User: The target is 5-carboxymethyl-2-hydroxymuconate Delta-isomerase from Rhodobacterales.

Target sequence: MPHLSFEFSNGLSQLANLPGLAETMRTTLVATGKCPIGGIRVRGFEADIDAIGDGAGGYHFLDMILRLGQGRDEATREAIADTLYSAVEDALRPQMGDTPFILSLEVQEIETRFSRKGWSTIHAAIRERTDNDEETRSRAASGSASRS

Starting binder: MAKKLSFNERRYRRYRSAAKIYEAFLKREGPKHPDYQPVLEHLQSSWQWMAYYRERIAAGLPDEDDQ

Here is the predicted structure of the unmutated complex.
């Protein structure tokens, strides 16, 4: 189950669209094909208190930790890390301008024997929504033809 | 001797790898997938960065720190 947490410096939300960034993170993980869609969870945390570099002020950071279940080889984990880091950099770079900034990402593995996830109904809810949308489109197409 | 990749070459290869991932998704899922358009935008951005770093490689020596 992929957990993507990101912590960021106080005030970064004044410079960048962080809800949009979280969506970029989500869609990037979906695109890898290595993250079950119903397990993807992205969440961001602003630092209430920070101290950065030499303390001069005007610096910002965003630090990502991606926790993955075991079973992916090292090449796969590196590809996910590289893809995610690049997508986030692309989304942020135009918004940051000349602001001194640090972007970091770590990928960690969750040990299977110490993980519990028996209550997980999001996959079923996604499947049910997808089935309903397809049925609605089918019915609307047939119904439109017969209603006039 | 073994050649160490420059910063620009490492960045180019990173975006090339990302582009392959995005292309595979778009082909696999098709245009009706709700994330098709955002992933297409990721792919287009990756191509732009590949072109950028390719030009930097062609223009001169890498100016990158091996940190």
């Amino acid at each position: 189950m992929p957990h993507l947490s990101f912590e960021f410096s106080n005030g970064l939300s004044q410079l960048a669209n962080l809800p949009g960034l979280a969506e970029t993170m989500r869609t990037t993980l979906v695109a890898t094909g290595k993250c079950p869609i119903g397990g993807i969870r992205v969440r961001g945390f602003e630092a209430d208190i920070d101290a950065i570099g030499d303390g001069a002020g005007g610096y910002h950071f965003l630090d990502m930790i991606l926790r993955l279940g075991q079973g992916r080889d090292e090449a796969t984990r590196e590809a996910i890390a590289d893809t995610l880091y690049s997508a986030v950099e692309d989304a942020l770079r135009p918004q940051m301008g000349d602001t001194p900034f640090i972007l970091s990402l770590e990928v960690q593995e969750i040990e299977t024997r110490f993980s519990r996830k028996g209550w997980s109904t999001i996959h079923a809810a996604i499947r049910e929504r997808t089935d309903n949308d397809e049925e609605t489109r089918s019915r609307a197409a047939s119904g439109s033809a017969s209603r006039s | 001797m073994a050649k160490k990749l420059s910063f620009n070459e490492r960045r180019y290869r990173r975006y090339r790898s990302a582009a392959k991932i995005y292309e595979a998704f778009l082909k696999r899922e098709g245009p009706k997938h709700p994330d098709y358009q955002p992933v297409l935008e990721h792919l287009q951005s990756s191509w732009q960065w590949m072109a950028y770093y390719r030009e930097r490689i062609a223009a001169g020596l890498p100016d990158e720190d091996d940190q």

Reply: All structures and outcomes here are computed predictions, with no experimental check behind them.

User: Give me a call on the binder mutations Tyr15Ser/Val39Met: keep, cut, or indifferent?

Reply: Cut; predicted binding worsens. In the binder's first helix, Tyr15 rests against the target's Ser86, whereas serine only grazes target Asp90. In the second helix, Met39 keeps valine's contact with target Ala31 and adds Thr27, but the binder's Tyr22 loses target Thr83. The missing ring may cost more than methionine's reach returns.

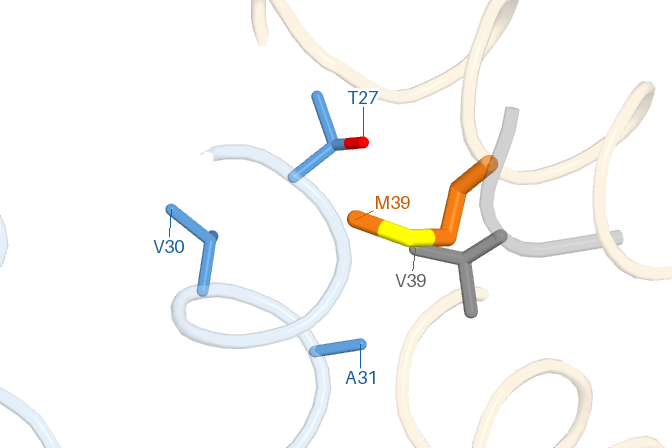
Val39Met near target Thr27, Val30 and Ala31, with the old side chain gray, the new one orange and target residues blue. These views use one predicted model apiece and draw its polar contacts as dashes; the text follows the consensus of the predictions, so the two can differ.

User: Does Ala18Tyr/His42Tyr improve binding to the target?

Reply: No, predicted binding is far worse. The binder's Ala18 sits against target Thr83, and its His42, in the second helix, touches target Thr24 and hydrogen-bonds to Thr27. The variant cannot be placed reliably, so its contacts are unknown. Either tyrosine could be too bulky.

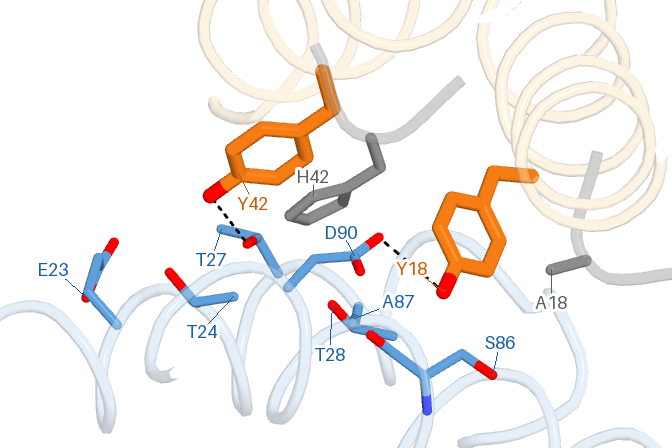
His42Tyr and Ala18Tyr near target Thr24, Thr27, Ser86 and Ala87.

User: Assume Ala18Met/Trp49Gln were introduced. Is binding predicted to drop?

Reply: No, it's predicted to rise, and this becomes the running best. Met18 keeps target Thr83 and also reaches Ser86, plausibly because a flexible chain can follow the helix surface. In the binder's second helix, Trp49 hydrogen-bonded to target Asp90 and lay against it and Arg93; glutamine just brushes Asp90. The binder's Tyr15 gains contact with Asp90 while its Ser45 loses a hydrogen bond there. Neither mutation can be credited alone.

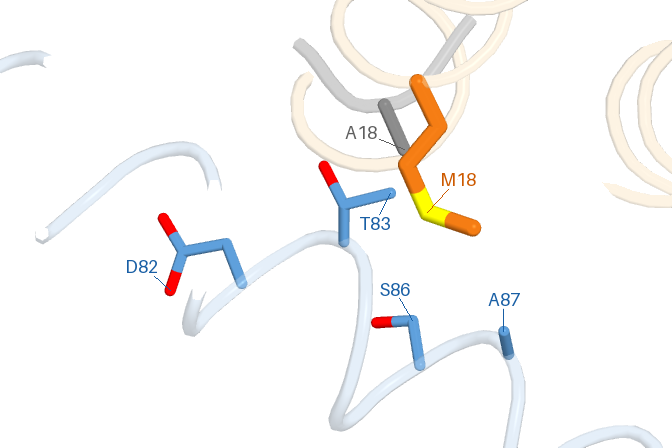
Ala18Met near target Asp82, Thr83, Ser86 and Ala87.

User: I'd welcome your opinion on whether Tyr22Leu/His42Leu pushes affinity up or down.

Reply: Down, in the prediction. Tyr22, in the binder's first helix, spans target Ala31 and Thr83, but leucine only skims Ala31. Leu42 makes glancing contacts and cannot form histidine's hydrogen bond to target Thr27. Both leucines seem to fit loosely, and the binder's Tyr15 also loses its hold on target Asp90.

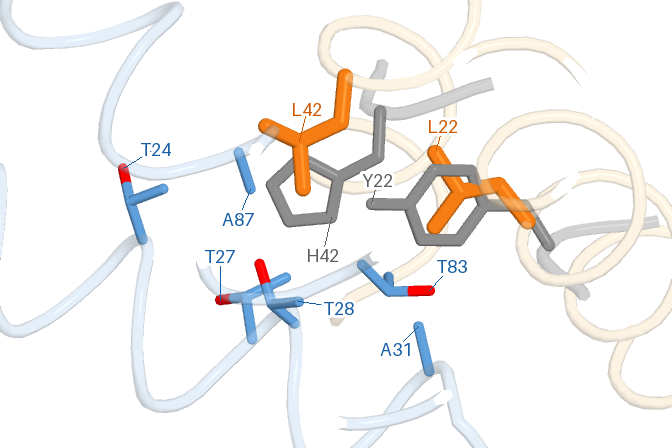
His42Leu and Tyr22Leu near target Thr24, Thr27, Ala31 and Thr83.

User: Keep or cut Arg14Lys/Lys32Gly?

Reply: Cut; computed binding worsens sharply. In the binder's first helix, Arg14 hydrogen-bonds to target Ser86, while lysine leans on Ser86 and forms a salt bridge with Glu89. The binder's loop residue Lys32 grazed target Glu134 and Arg137, and glycine has no lasting contact. The contacts hardly explain so large a drop, though arginine's hydrogen bond or a floppier loop could matter.

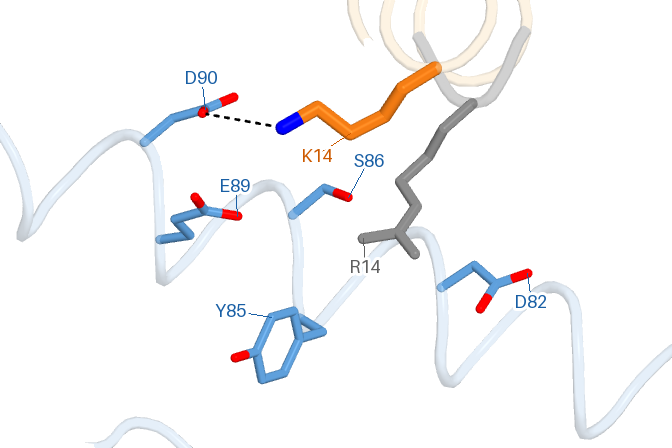
Arg14Lys near target Asp82, Ser86, Glu89 and Asp90.

User: Does Ser17Asn/Asp65Asn improve binding?

Reply: Yes, by prediction, so both join the running best. Ser17, in the binder's first helix, had no stable contact, and asparagine lightly touches target Ala79. Position 65, in the binder's tail, makes no stable contact either way. Removing a negative charge might help near an acidic target surface, but the contacts leave the gain unexplained.

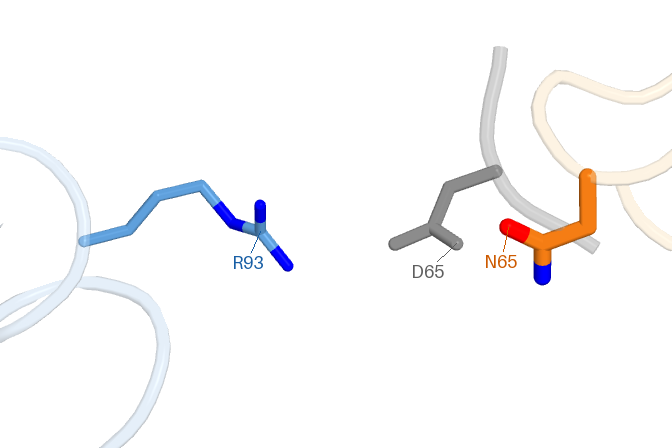
Asp65Asn with target Arg93.

User: Suppose Glu41Ala/Asp66Gly were introduced. Is binding predicted to drop?

Reply: Yes, it's predicted to drop. Neither binder position, 41 in the second helix or 66 in the tail, holds the target before or after. The binder's Arg14 trades its salt bridge with target Asp82 for one with Glu89, and its Tyr15 loses target Ser86. Any effect looks indirect, and removing negative charge is evidently no general recipe.

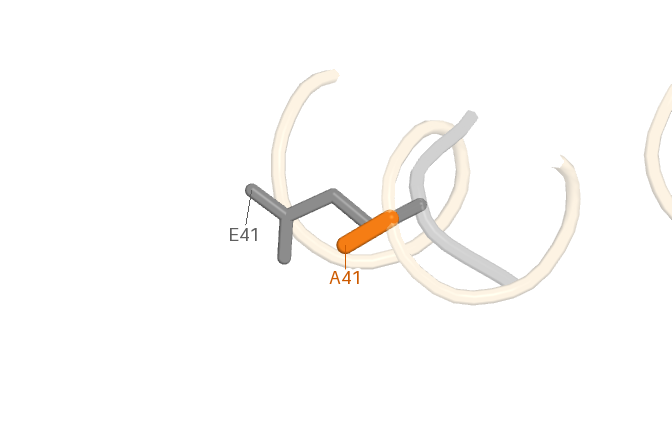
Glu41Ala, with no target residue close enough to draw.

User: Would Ile21Tyr/Phe25Met push affinity up or down?

Reply: Far down, as modelled. Both lie in the binder's first helix. Ile21 only brushes the target, while tyrosine settles against target Thr32, Lys34 and Ala79. Phe25 covers target Val30 and Ala31, but methionine keeps only Ala31. Uncovering that hydrophobic patch may be costly, and the tyrosine's added contact does not rescue the pair.

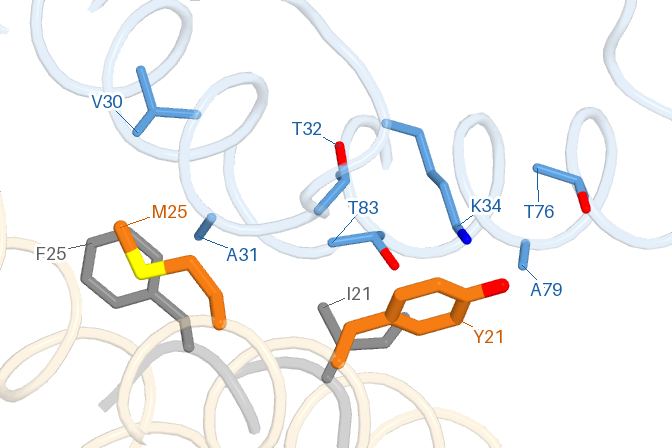
Ile21Tyr and Phe25Met near target Val30, Ala31, Thr32, Lys34 and Ala79.

User: What's your call on Tyr15His/Arg28Asp?

Reply: Cut; binding is predicted to worsen. The binder's Tyr15 lies against target Ser86 and Asp90 and hydrogen-bonds to Asp90, while the shorter histidine just grazes them. Arg28, late in the same helix, brushed target Ala31 and Gly33, a contact aspartate loses. Together with the serine variant, this suggests position 15 needs tyrosine's reach.

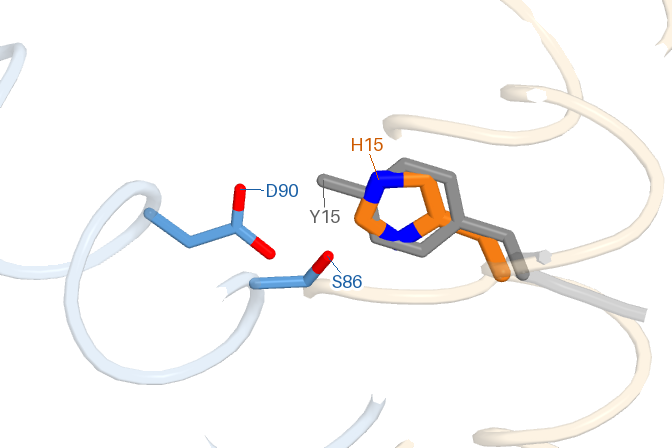
Tyr15His near target Ser86 and Asp90.

User: Does Arg28Asn/Pro38Val improve binding?

Reply: No, it makes predicted binding much worse. Asparagine also loses Arg28's light touch on the target. Val38, early in the binder's second helix, meets target Thr27 just as proline did. The contacts explain little, although valine, branched close to the backbone, may suit this part of the helix poorly.

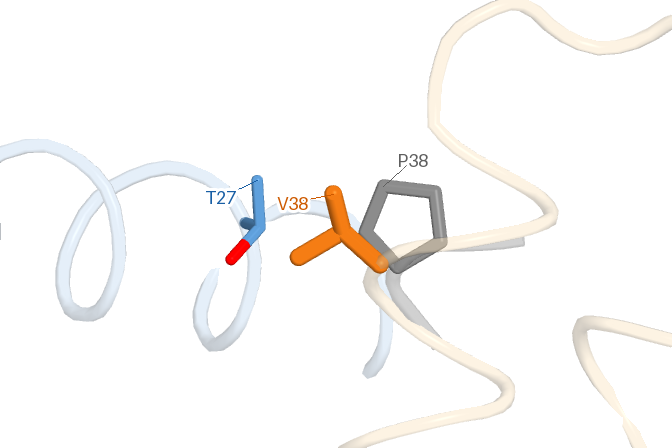
Pro38Val beside target Thr27.

User: With Tyr22Ala/Arg28Tyr, is binding predicted to drop?

Reply: Yes, steeply, and no dependable bound arrangement emerges. Alanine removes the binder ring that spanned target Ala31 and Thr83, which fits the decline in the Leu22 variant. However, every replacement of the binder's Arg28 has also come with a loss, so either mutation may contribute.

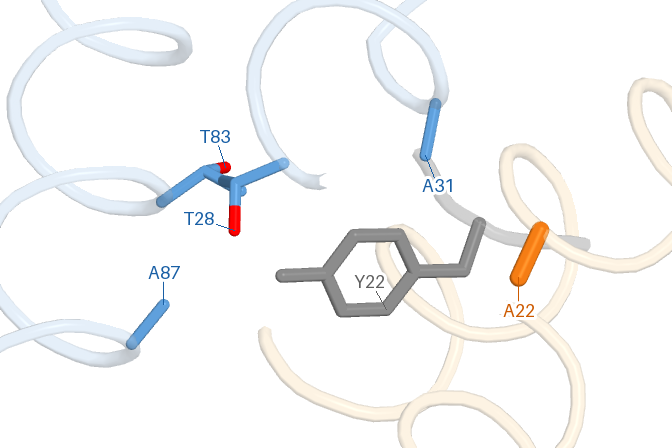
Tyr22Ala near target Thr28, Ala31, Thr83 and Ala87.

User: What's your view of Ile21Phe/Gln49Trp: affinity up or down?

Reply: Sharply down, by prediction, with the binder's placement too uncertain to read contacts. Its Ile21 sat lightly by target Ala31, Thr32, Ala79 and Thr83, and its Gln49 by Asp90. Both aromatic variants at 21 fare badly, hinting at limited room, but the restored tryptophan could share the blame.

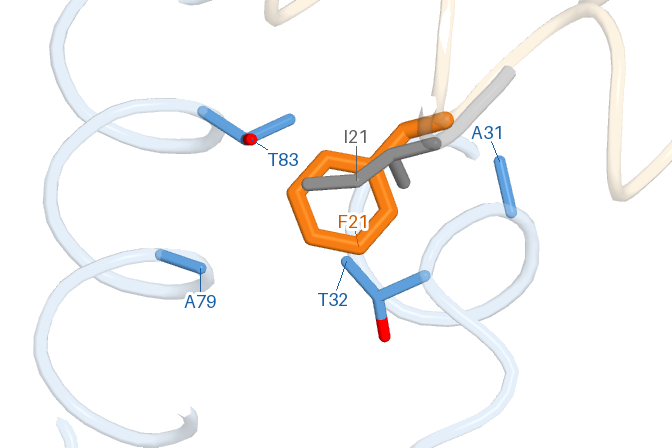
Ile21Phe near target Ala31, Thr32, Ala79 and Thr83.

User: Give me a call on Phe25Met/Ser45Tyr.

Reply: Cut; modelled binding worsens. The binder's Met25 again keeps target Ala31 and loses Val30. In the second helix, Tyr45 presses against target Asp90, which serine only grazed. The binder's Arg14 shifts from target Asp82 toward Glu89 and Asp90, and its Tyr15 loses Ser86. The drop is smaller than with Ile21Tyr/Phe25Met, suggesting that Tyr21 added harm or Tyr45 offsets some.

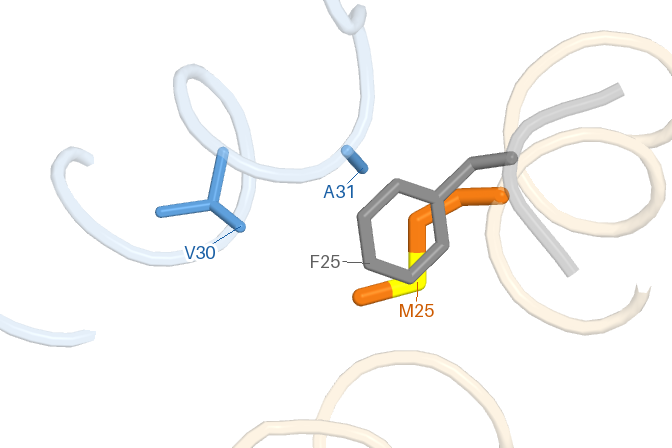
Phe25Met near target Val30 and Ala31.

User: Does Phe25Trp/His42Asp improve binding?

Reply: No, predicted binding is far worse, and the complex has no trustworthy arrangement. Tryptophan may be too large for Phe25's place over target Val30 and Ala31. Aspartate replaces the histidine that hydrogen-bonded to target Thr27 with a shorter, charged group that may be costly to bury.

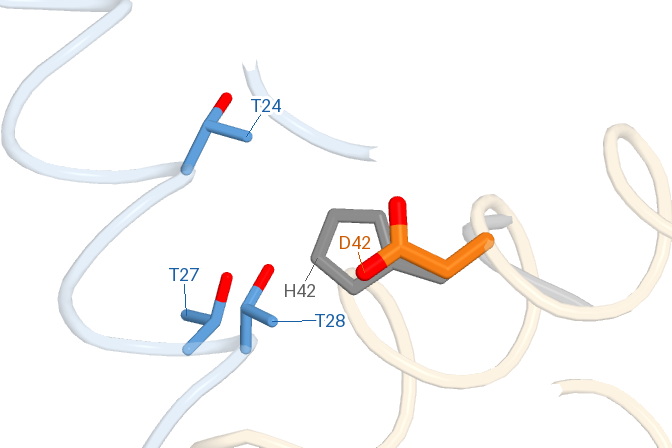
His42Asp, laid onto the earlier design's pose, near target Thr24, Thr27 and Thr28.

User: Assume Pro38Ala/Ser45Thr were introduced. Is binding predicted to drop?

Reply: No, it's predicted to rise, giving a new running best. Ala38 keeps proline's contact with target Thr27, and the binder's nearby loop residue Asp35 now rests against Thr27 too. Thr45 meets target Asp90 more fully than serine did. A small, helix-friendly alanine may let the loop settle closer while threonine's methyl fills a gap, but their contributions cannot be separated.

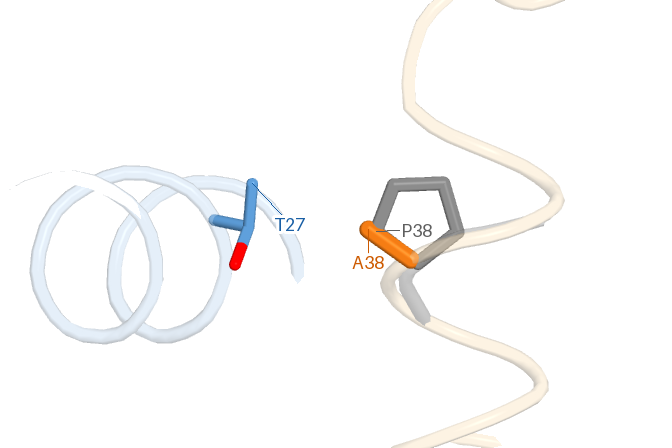
Pro38Ala beside target Thr27.

User: Which way does Arg11Gly/Asp35Asn push affinity?

Reply: Far down, according to the prediction. Gly11, in the binder's first helix, loses arginine's salt bridge with target Glu89. Asn35 loses aspartate's salt bridge with target Arg26 and only skims Arg26, Thr27 and Val30. The binder's Arg14 also loses its bridge to target Asp82. Charge pairing probably anchors both ends of the interface, and glycine may weaken the helix as well.

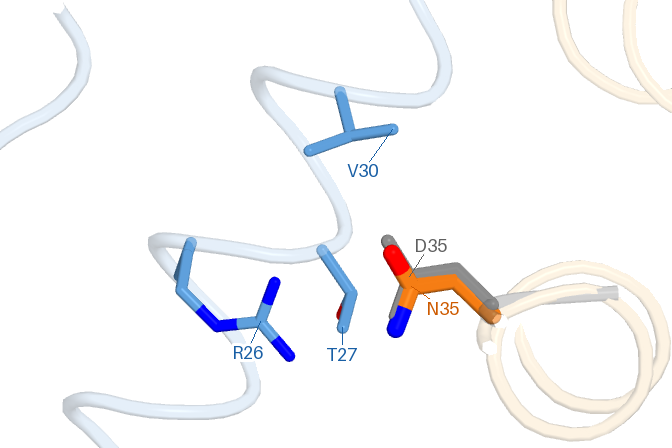
Asp35Asn near target Arg26, Thr27 and Val30.

User: Keep, cut, or indifferent on Arg14Thr/Phe25Tyr?

Reply: Cut; predicted binding falls a long way. The binder's Thr14 still touches target Asp82 but lacks arginine's salt bridge to it and hydrogen bond to Ser86. Tyr25 retains target Val30 and Ala31. Since the Lys14 variant also fell, arginine's branched, charged tip may matter, though a hydroxyl beside the hydrophobic patch could hurt too.

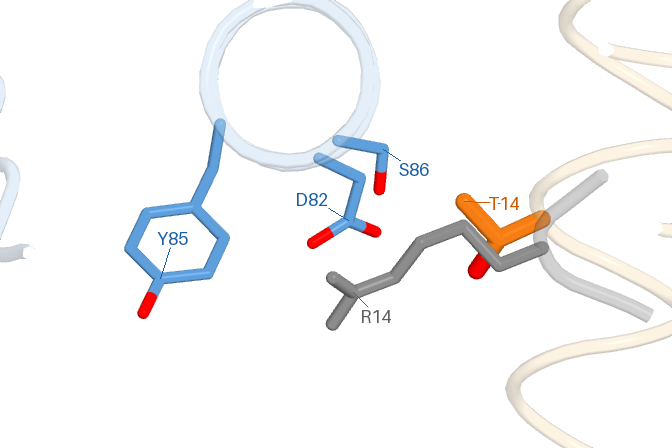
Arg14Thr near target Asp82, Tyr85 and Ser86.

User: Does Ser46Ile/Gln49Trp improve binding?

Reply: No, computed binding is much worse. Position 46, in the binder's second helix, has no stable target contact either way. Trp49 only brushes target Asp90, as glutamine did, without regaining its original hydrogen bond. The binder's Ala38 loses target Thr27, its His42 loses the hydrogen bond there, and its Tyr15 loses Ser86. The added bulk may displace the second helix.

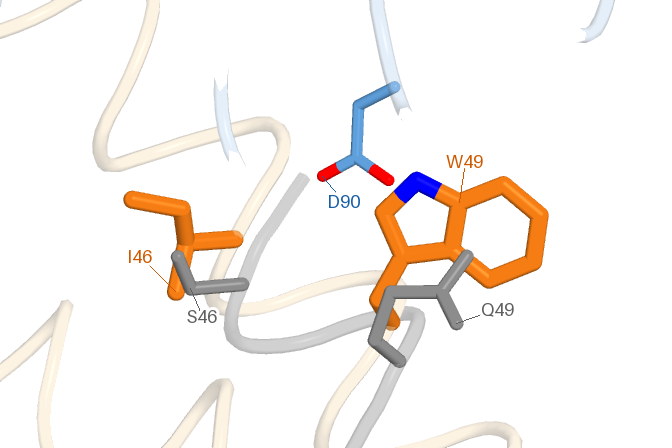
Gln49Trp and Ser46Ile with target Asp90.

User: If Tyr22Asn/Ala38Val were introduced, is binding predicted to drop?

Reply: Yes, a large drop is predicted, and the binder cannot be placed with confidence. Asparagine is probably too short and polar to span target Ala31 and Thr83 as Tyr22 does. Valine, replacing the alanine against target Thr27, again appears in a poor variant. Both mutations are suspect.

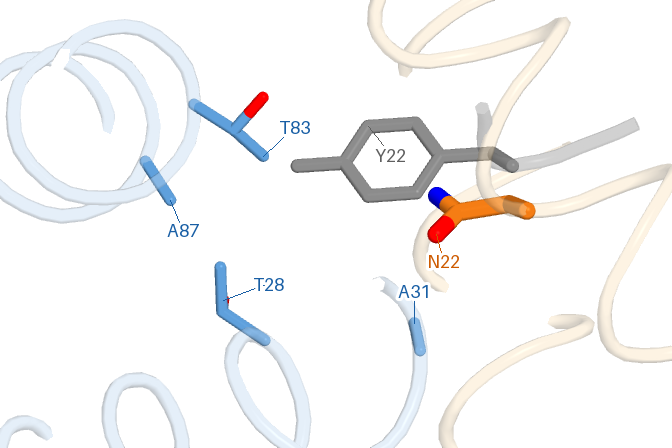
Tyr22Asn near target Thr28, Ala31, Thr83 and Ala87.

User: Which design comes out best overall?

Reply: The one carrying Ser17Asn/Ala18Met/Pro38Ala/Ser45Thr/Trp49Gln/Asp65Asn. It is predicted to bind far better than the starting binder, with a confidently modelled interface.

Its sequence: MAKKLSFNERRYRRYRNMAKIYEAFLKREGPKHPDYQAVLEHLQTSWQQMAYYRERIAAGLPDENDQ

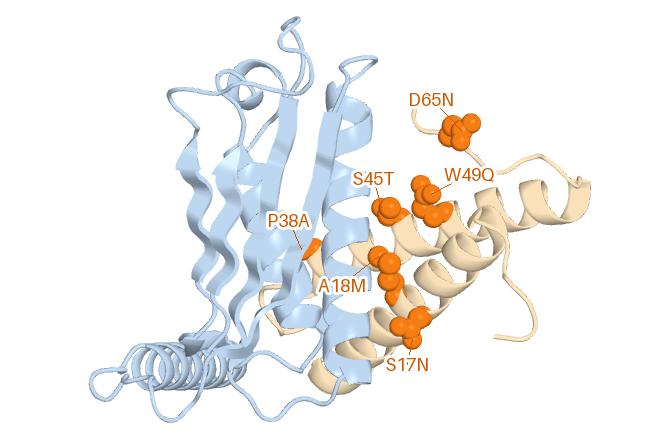
The whole final complex, with the target pale blue, the binder pale orange and the side chains that differ from the start as orange spheres.

User: What does this target want from a binder?

Reply: The predictions favor close packing against two target helices, with charge pairs at the ends. Every step changed a pair of residues, so preferences at single positions are inferences.

In the binder's first helix, they favor phenylalanine at 25 over target Val30 and Ala31, tyrosine at 22 across Ala31 and Thr83, and flexible methionine at 18 against Thr83 and Ser86. Tyrosine at 15 supplies the reach and hydroxyl for target Asp90. Arginines at 11 and 14 pair with target Glu89 and Asp82, respectively.

In the binder's loop and second helix, they favor aspartate at 35 for target Arg26, small alanine at 38 and hydrogen-bonding histidine at 42 for Thr27, valine at 39 against Ala31, and threonine at 45 against Asp90.

They disfavor shrinking the binder's tyrosines at 15 and 22, removing its salt bridges, or replacing Phe25, Arg28 or His42. Aromatic rings at 18 or 21, valine at 38 and a return to tryptophan at 49 also appear only in much poorer variants. Modest changes that preserve the existing anchors look most promising.